# Side-chain changes in a minibinder against a Ligilactobacillus DUF1836 protein

The site on the DUF1836 domain-containing protein from Ligilactobacillus posed a mixed chemical problem. A loop and an adjoining helix presented nonpolar side chains beside exposed backbone, amides and a carboxylate, so a binder had to cover greasy surface without leaving polar groups unpaired. All contacts and binding outcomes here were computed from predicted structures, and none was measured.

Target sequence: MTDDNKKALVPSIEGFKMPTFDQIPNVGLYLEQATTFLNEYLEPLDGTQLTSSMISNYVKKHLIESPIKKQYSREQLAYLFFIAISKTVLPLANLKVLVEIQRKTYTTRRAYEYFTEELDNALEYVFGTQETLKKIGRDKTEEKRMLDNIIMTAAHKIYLEKYFALFHEQIDG

Starting 78-residue minibinder: LPKGLSAREQAFVLWNAYLDLQVIKTKMRVTAEDRRQIEELKAEVKAKANSGKKLSDNKMQDIYRRYQELRARILGRN

Backbone model:
């Protein structure tokens, strides 16, 4: 039973892939469109989905900048992907501090590309499809260390949620 | 659909169609054949929207017509 759970875990996140930065629309999306776009990619990672109300609240709380003409930019969508993952492990007040640090430290493209590469790295390591955690980036700042910790924590949480969901399915079914 | 849209205006129309098809797929009752046709059209529309290249008016009208026909067929059954 335990070995069967382990064999089922990799398929449970099969098909998860963040868009590249260039694959994020740069034409401006209205709130419901942004919500739809984000959740199409986040679907395999239970608990990461965003509602339109959540996104509106993030604007109200200043986690992301206000949309211009009610349209969310490519950059805002990139940060919403980061928020979707990080909200699973950080309360809103701490997430706001982290986002502010990222904005001051990196361009949106650089922050997003590192985030998605490290998320893939962490998930592959935690789920066992990659034997070692790759070293990504040469930056040894505290900002990078904090980001790495958040991403690894999220990956472990995703693993445990998938493991116990499958475990309960096999016991109950 | 107006003729003479700029490349940016075309991309906006294409992304709107893409995301509307995604909503239809997730929130409406669709047959297996509808799902297949949705995914095929979504892939074409997304590729064109991401290319950044301007399409001819004829190509834009063809894509938009196919989107509207698929949408109307699904909505008419729901």
């Amino acid at each position: 039973m335990t070995d069967d759970n382990k064999k089922a875990l990799v398929p449970s996140i099969e098909g998860f892939k963040m868009p590249t930065f260039d694959q994020i629309p740069n034409v401006g999306l209205y709130l419901e469109q942004a919500t739809t776009f984000l959740n199409e990619y986040l679907e395999p990672l239970d608990g990461t989905q965003l509602t339109s109300s959540m996104i509106s609240n993030y604007v109200k709380k200043h986690l992301i900048e206000s949309p211009i003409k009610k349209q969310y930019s490519r950059e805002q969508l990139a940060y919403l992907f980061f928020i979707a993952i990080s909200k699973t492990v950080l309360p809103l007040a701490n997430l706001k501090v982290l986002v502010e640090i990222q904005r001051k430290t990196y361009t949106t493209r650089r922050a997003y590309e590192y985030f998605t590469e490290e998320l893939d790295n962490a998930l592959e390591y935690v789920f066992g499809t990659q034997e070692t955690l790759k070293k990504i980036g040469r930056d040894k700042t505290e900002e990078k260390r904090m980001l790495d910790n958040i991403i690894m924590t999220a990956a472990h949480k995703i693993y445990l949620e998938k493991y116990f969901a499958l475990f309960h399915e096999q016991i109950d079914g | 659909l107006p003729k003479g849209l700029s490349a940016r205006e075309q991309a906006f129309v294409l992304w709107n169609a893409y995301l509307d098809l995604q909503v239809i797929k997730t929130k409406m009752r669709v047959t297996a054949e509808d799902r297949r046709q949705i995914e095929e059209l979504k892939a074409e529309v997304k590729a064109k929207a991401n290319s950044g290249k301007k399409l001819s008016d004829n190509k834009m009208q063809d894509i938009y017509r196919r989107y509207q026909e698929l949408r109307a067929r699904i909505l008419g059954r729901n």

In the starting model, the binder's first helix supplied most of the interface. Its Arg8, Phe12 and Trp15 lay along the target loop around Val27, while its Asn16, Tyr18, Leu19 and Gln22 faced the target helix. From the binder's second helix, Lys42 formed a salt bridge with target Glu40, and Lys46 hydrogen-bonded to target Tyr41. Each step below changed the parent, meaning the best design up to that point.

## 1. F12W/L19G/K46R

The set F12W/L19G/K46R was predicted to underperform the parent by a wide margin. In the parent, binder Phe12 rested on target Val27 and Tyr30, binder Leu19 sat among target Leu29, Gln33, Thr36 and Phe37, and binder Lys46 reached target Tyr41. The variant could not be placed reliably. Glycine removes leucine's packing surface and tends to destabilize helices, a plausible cause, although the three changes were not separated.

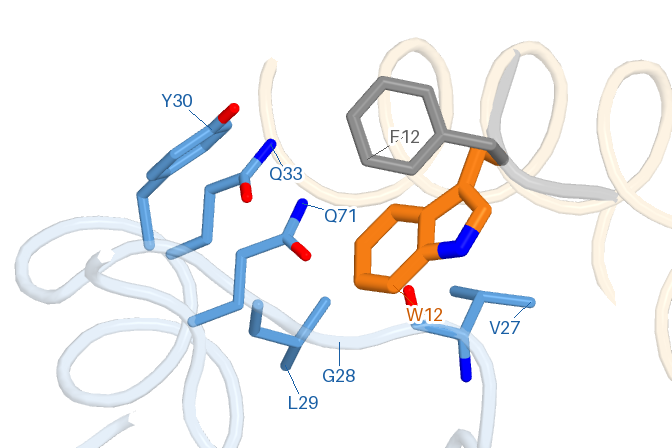
F12W overlaid on the parent's pose near target Val27, Tyr30 and Gln71, with the old side chain gray, the new one orange and target residues blue. Here and below, any dashes link polar atoms that lie close in one sampled model; the text follows the consensus of the predictions, so the two can differ.

## 2. Y18R

Consider Y18R, which greatly worsened predicted binding. Binder Tyr18 had both lain against target Glu40 and hydrogen-bonded to it, and with arginine no dependable complex emerged. Although arginine complements a carboxylate in charge, its flexible chain probably could not replace a rigid ring that packs while holding a hydroxyl in position.

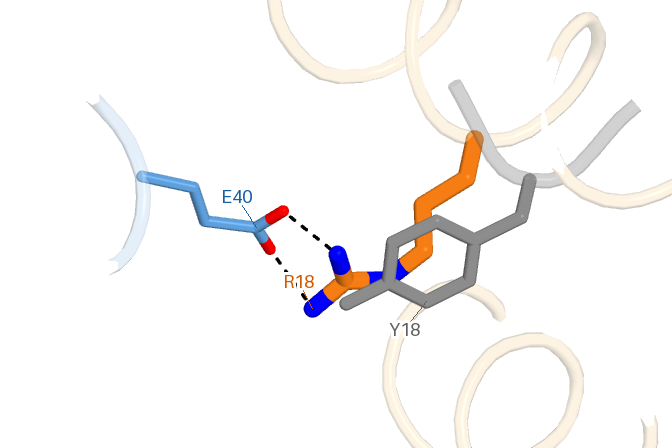
Y18R beside target Glu40.

## 3. A11E

A11E: a better predicted binder, and the new parent. On the binder's first helix, Ala11 had only grazed target Val27, whereas Glu11 packed against it. The longer side chain may have offered its methylene groups to the valine while leaving the charge in water. Elsewhere, binder Asn50 gained contact with target Gln23, while binder Trp15 lost target Val27 and binder Lys46 lost its hydrogen bond to target Tyr41.

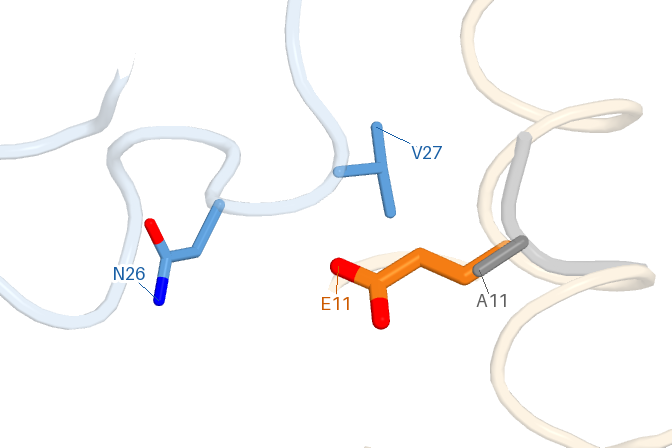
A11E beside target Asn26 and Val27.

## 4. N50V

Against the parent, N50V stood far lower in predicted binding. Asn50, on the binder's second helix, had rested against target Gln23, and the valine variant gave no trustworthy pose. Valine lacks the amide and branches close to the backbone, but the original contact alone did not explain so large a loss.

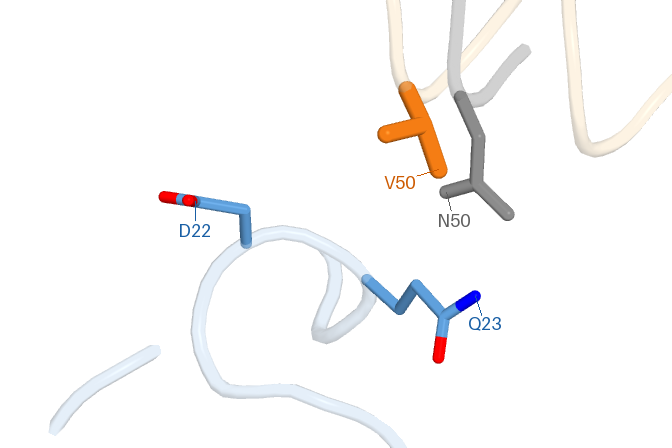
N50V near target Asp22 and Gln23.

## 5. N50I

Consider N50I, which sharply weakened modelled binding. Binder Ile50 still touched target Gln23, as asparagine had, and binder Lys46 even recovered its hydrogen bond to target Tyr41. These contacts did not account for the result, showing that an apparently intact interface could still rank poorly.

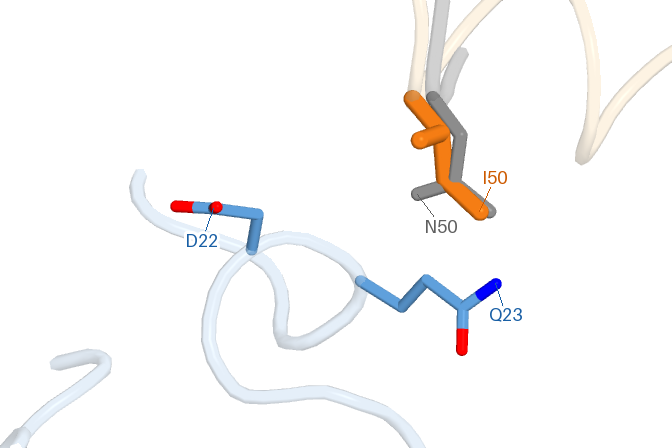
N50I near target Asp22 and Gln23.

## 6. E11R

E11R: a far worse binder by prediction. Binder Glu11 had packed against target Val27, but the arginine variant had no well-defined placement. Since arginine also offers methylene groups, length alone seemed insufficient at this position, and the reversed charge or extra bulk may have interfered.

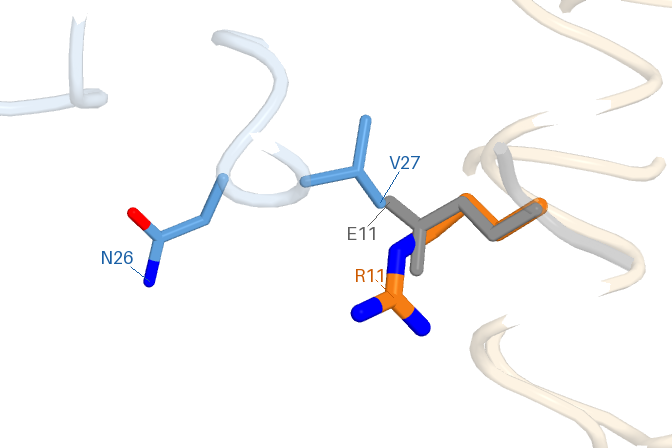
E11R overlaid on the parent's pose beside target Asn26 and Val27.

## 7. L19F/N50T/Q61D

The set L19F/N50T/Q61D underperformed the parent in the predictions. Binder Phe19 kept leucine's target partners, Leu29, Gln33, Thr36 and Phe37, and binder Thr50 stayed against target Gln23. Position 61, on the binder's third helix, made no lasting target contact in either form.

Binder Asn16 lost its hydrogen bond to target Gln33, and binder Gln22 parted from target Glu40. Renewed contacts from binder Trp15 to target Val27 and from binder Lys46 to target Tyr41 evidently did not compensate. This step alone could not assign the loss to any one change.

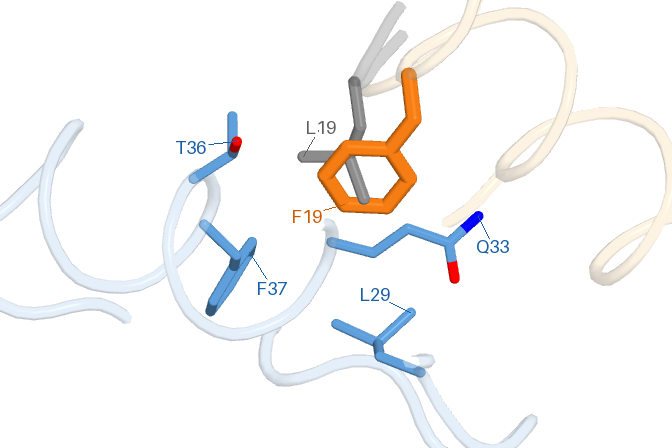
L19F, from the combined variant, among target Leu29, Gln33, Thr36 and Phe37.

## 8. L19F

Consider L19F alone, which also worsened predicted binding. The ring met the same target residues as leucine, and binder Trp15 and Lys46 again recovered their contacts, but binder Gln22 no longer lay against target Thr36 or Glu40. The bulkier side chain may have eased the neighbouring turn of helix away from the target. It was enough to cause a decline without N50T or Q61D.

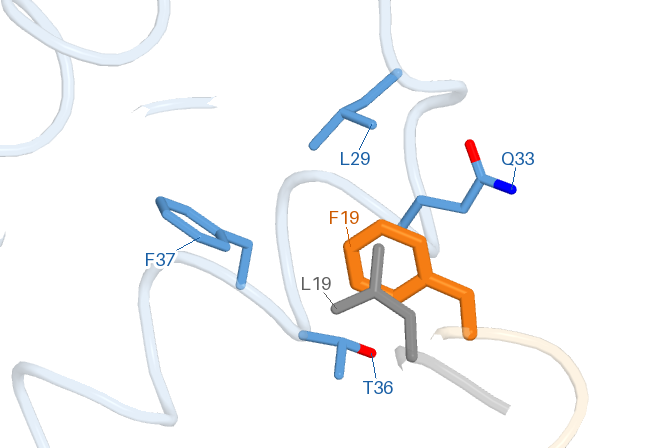
L19F among target Leu29, Gln33, Thr36 and Phe37.

## 9. E11V/Q22H/V23D

E11V/Q22H/V23D: a much poorer predicted binder. Along the parent's first helix, Glu11 had contacted target Val27, Gln22 had contacted target Thr36 and Glu40, and Val23 had contacted target Thr36. The variant's position on the target was uncertain. Aspartate at binder position 23 may have been costly because it put a charge in place of nonpolar packing, but the other changes could also have contributed.

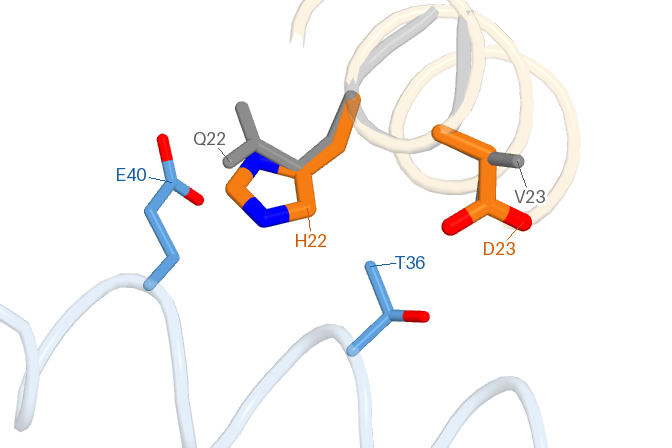
Q22H and V23D overlaid on the parent's pose near target Thr36 and Glu40.

## 10. V45I

V45I was predicted to outperform the parent and was carried forward. Neither valine nor isoleucine at this position on the binder's second helix touched the target consistently, so the contacts offered no explanation. Isoleucine is slightly larger and better suited to helices, and it may have improved the binder's own packing.

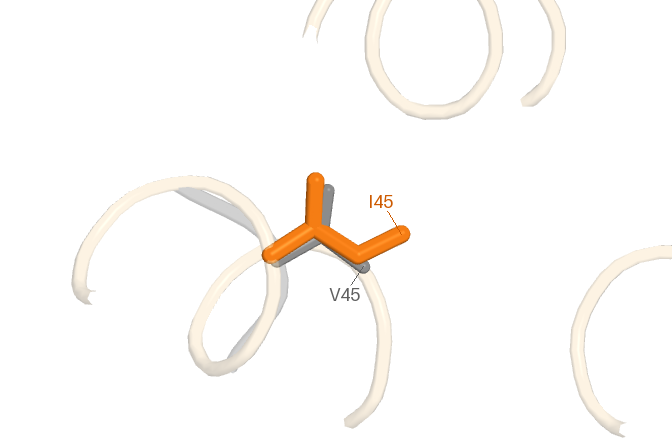
V45I, with no target residue close enough to be drawn.

## 11. F12R/A17I/K59E

Consider F12R/A17I/K59E, which improved computed binding and became the parent. Binder Phe12 had by now been packing only against target Val27. Arg12 kept that contact and added hydrogen bonds to the backbone of target Val27 and Gly28 and to target Gln71.

Arginine plausibly suited this loop because its aliphatic stem can cover a nonpolar side chain while its tip donates to carbonyl oxygens. Binder positions 17 and 59, on the first and third helices, had no persistent target contact before or after, although indirect contributions remained possible.

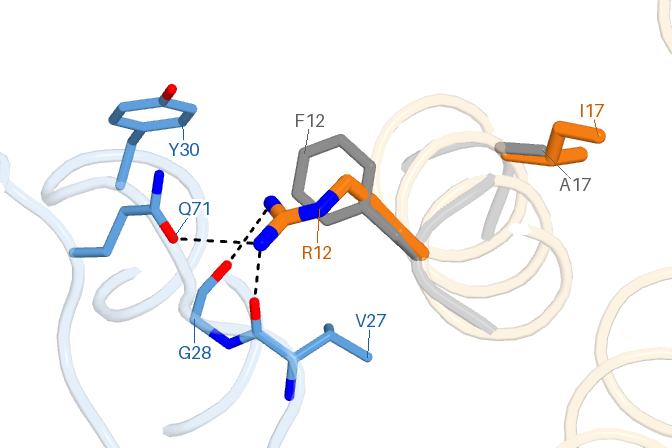
F12R and A17I, shown with target Val27, Gly28, Tyr30 and Gln71.

## 12. L19M

L19M: a far worse binder in the model. Binder Met19 retained target Leu29, Gln33 and Phe37 but lost leucine's contact with target Thr36. Because the two side chains are similar in size and both nonpolar, the result suggested that leucine's branched shape mattered for spanning this patch.

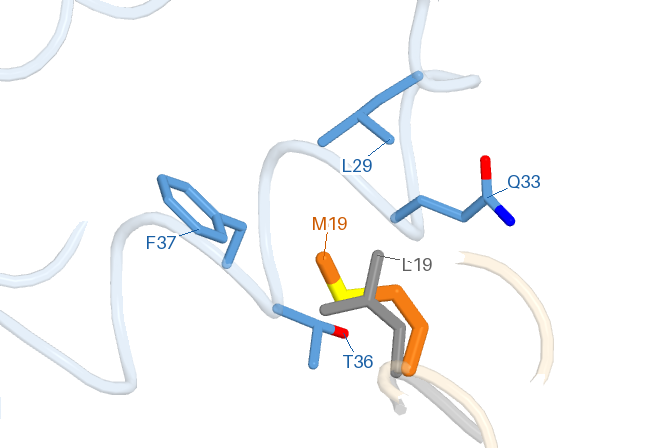
L19M among target Leu29, Gln33, Thr36 and Phe37.

## 13. R12F

The reversion R12F fell below the parent in predicted binding. Binder Phe12 still lay against target Val27 but could not form arginine's hydrogen bonds to the target's loop backbone and Gln71. With binder Ile17 and Glu59 held constant, this comparison isolated a benefit from Arg12, most likely through those polar contacts.

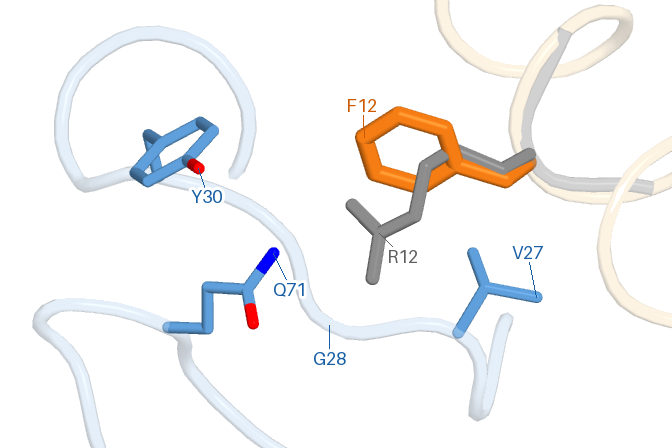
R12F near target Val27, Gly28, Tyr30 and Gln71.

## 14. N50V

Consider N50V on this later parent, where it left predicted binding about the same and was not adopted. Binder Val50 contacted target Gln23 as asparagine had, and binder Trp15 regained target Val27. The same change had been very damaging in step 4, so the changes acquired since then may have made the complex less dependent on this position.

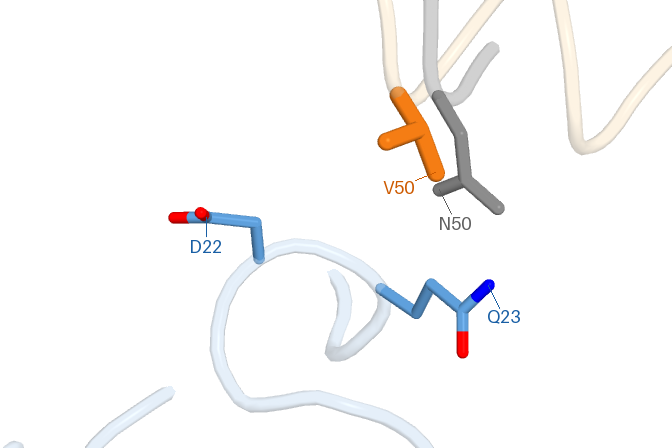
N50V beside target Asp22 and Gln23.

## 15. K46L

K46L: a much weaker predicted binder. Lys46, on the binder's second helix, had only brushed target Tyr41, and leucine made no stable target contact. Binder Trp15 regained target Val27, but binder Leu19 lost target Thr36, the contact also missing in step 12. The lysine may therefore have helped to set the binder's orientation, or its charge may have complemented the target's acidic residues.

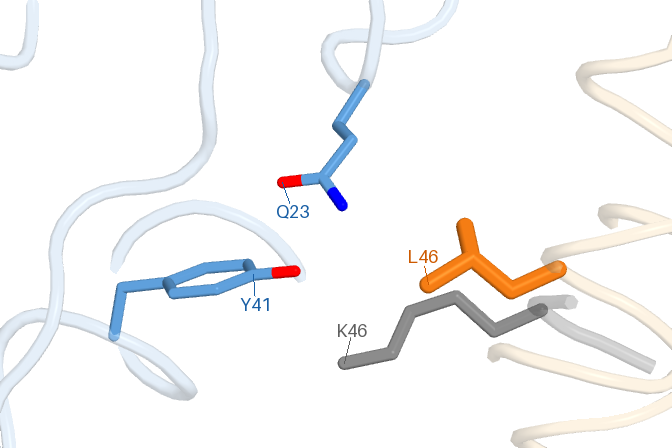
K46L near target Gln23 and Tyr41.

## 16. Y18R

Set against the later parent, Y18R was again predicted to fall far short. Binder Tyr18 had still packed against and hydrogen-bonded to target Glu40, and the variant could not be positioned with confidence. The apparent need for tyrosine's shape and hydroxyl thus persisted despite improvements elsewhere.

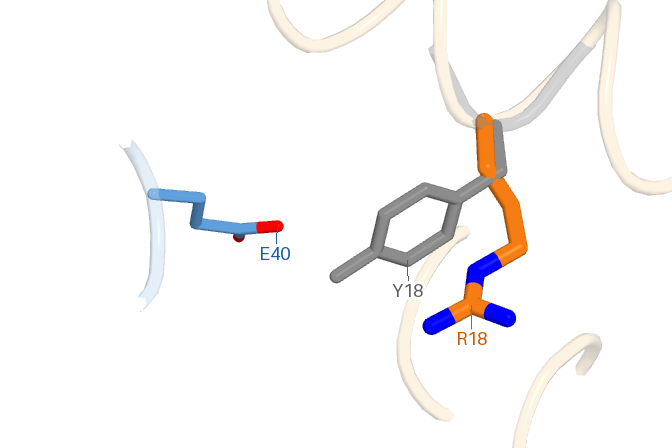
Y18R overlaid on the parent's pose beside target Glu40.

## 17. L19Y

Consider L19Y, which severely reduced expected binding. Binder Leu19 had fitted among target Leu29, Gln33, Thr36 and Phe37, whereas tyrosine yielded no reliable arrangement. It probably combined the excess bulk of phenylalanine with the cost of burying a hydroxyl in a largely nonpolar patch.

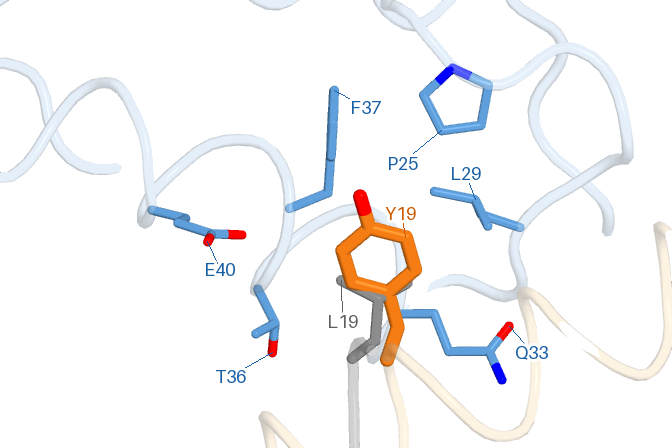
L19Y among target Pro25, Leu29, Gln33, Thr36, Phe37 and Glu40.

## The best design and the target's preferences

The best design was the step 11 variant, which carried A11E/F12R/A17I/V45I/K59E relative to the start. It ranked far above the start in predicted binding, and its interface was modelled with confidence.

Final sequence: LPKGLSAREQERVLWNIYLDLQVIKTKMRVTAEDRRQIEELKAEIKAKANSGKKLSDNEMQDIYRRYQELRARILGRN

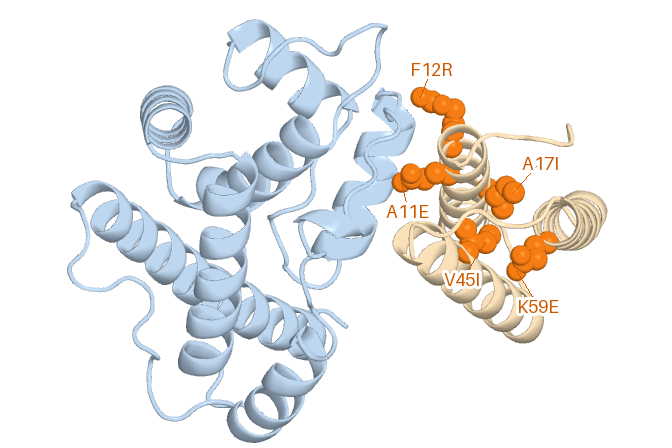
The whole final complex, with the target pale blue, the binder pale orange and the side chains that differ from the start as orange spheres.

The predictions favored an interface carried by the binder's first helix. Facing the target loop, they preferred glutamate at binder position 11, against target Val27, and arginine at position 12, bonding to the loop backbone and target Gln71. Facing the target helix, they preferred a branched leucine at binder position 19 and a tyrosine at position 18 paired with target Glu40.

Other binder residues completed the modelled interface, although none was varied alone: Trp15 covered target Pro25 and Phe37, Asn16 bonded to target Gln33, Gln22 lay against target Thr36 and Glu40, and Lys42 formed the salt bridge to that glutamate. On the binder's second helix, the predictions also favored isoleucine at 45 and lysine at 46 despite little or no direct contact, and asparagine was the safest choice at 50.

The predictions disfavored aromatic residues or methionine at binder position 19, arginine at 11 or 18, and leucine at 46. Branched nonpolar residues at 50 were risky, with valine tolerated only once the design had improved elsewhere.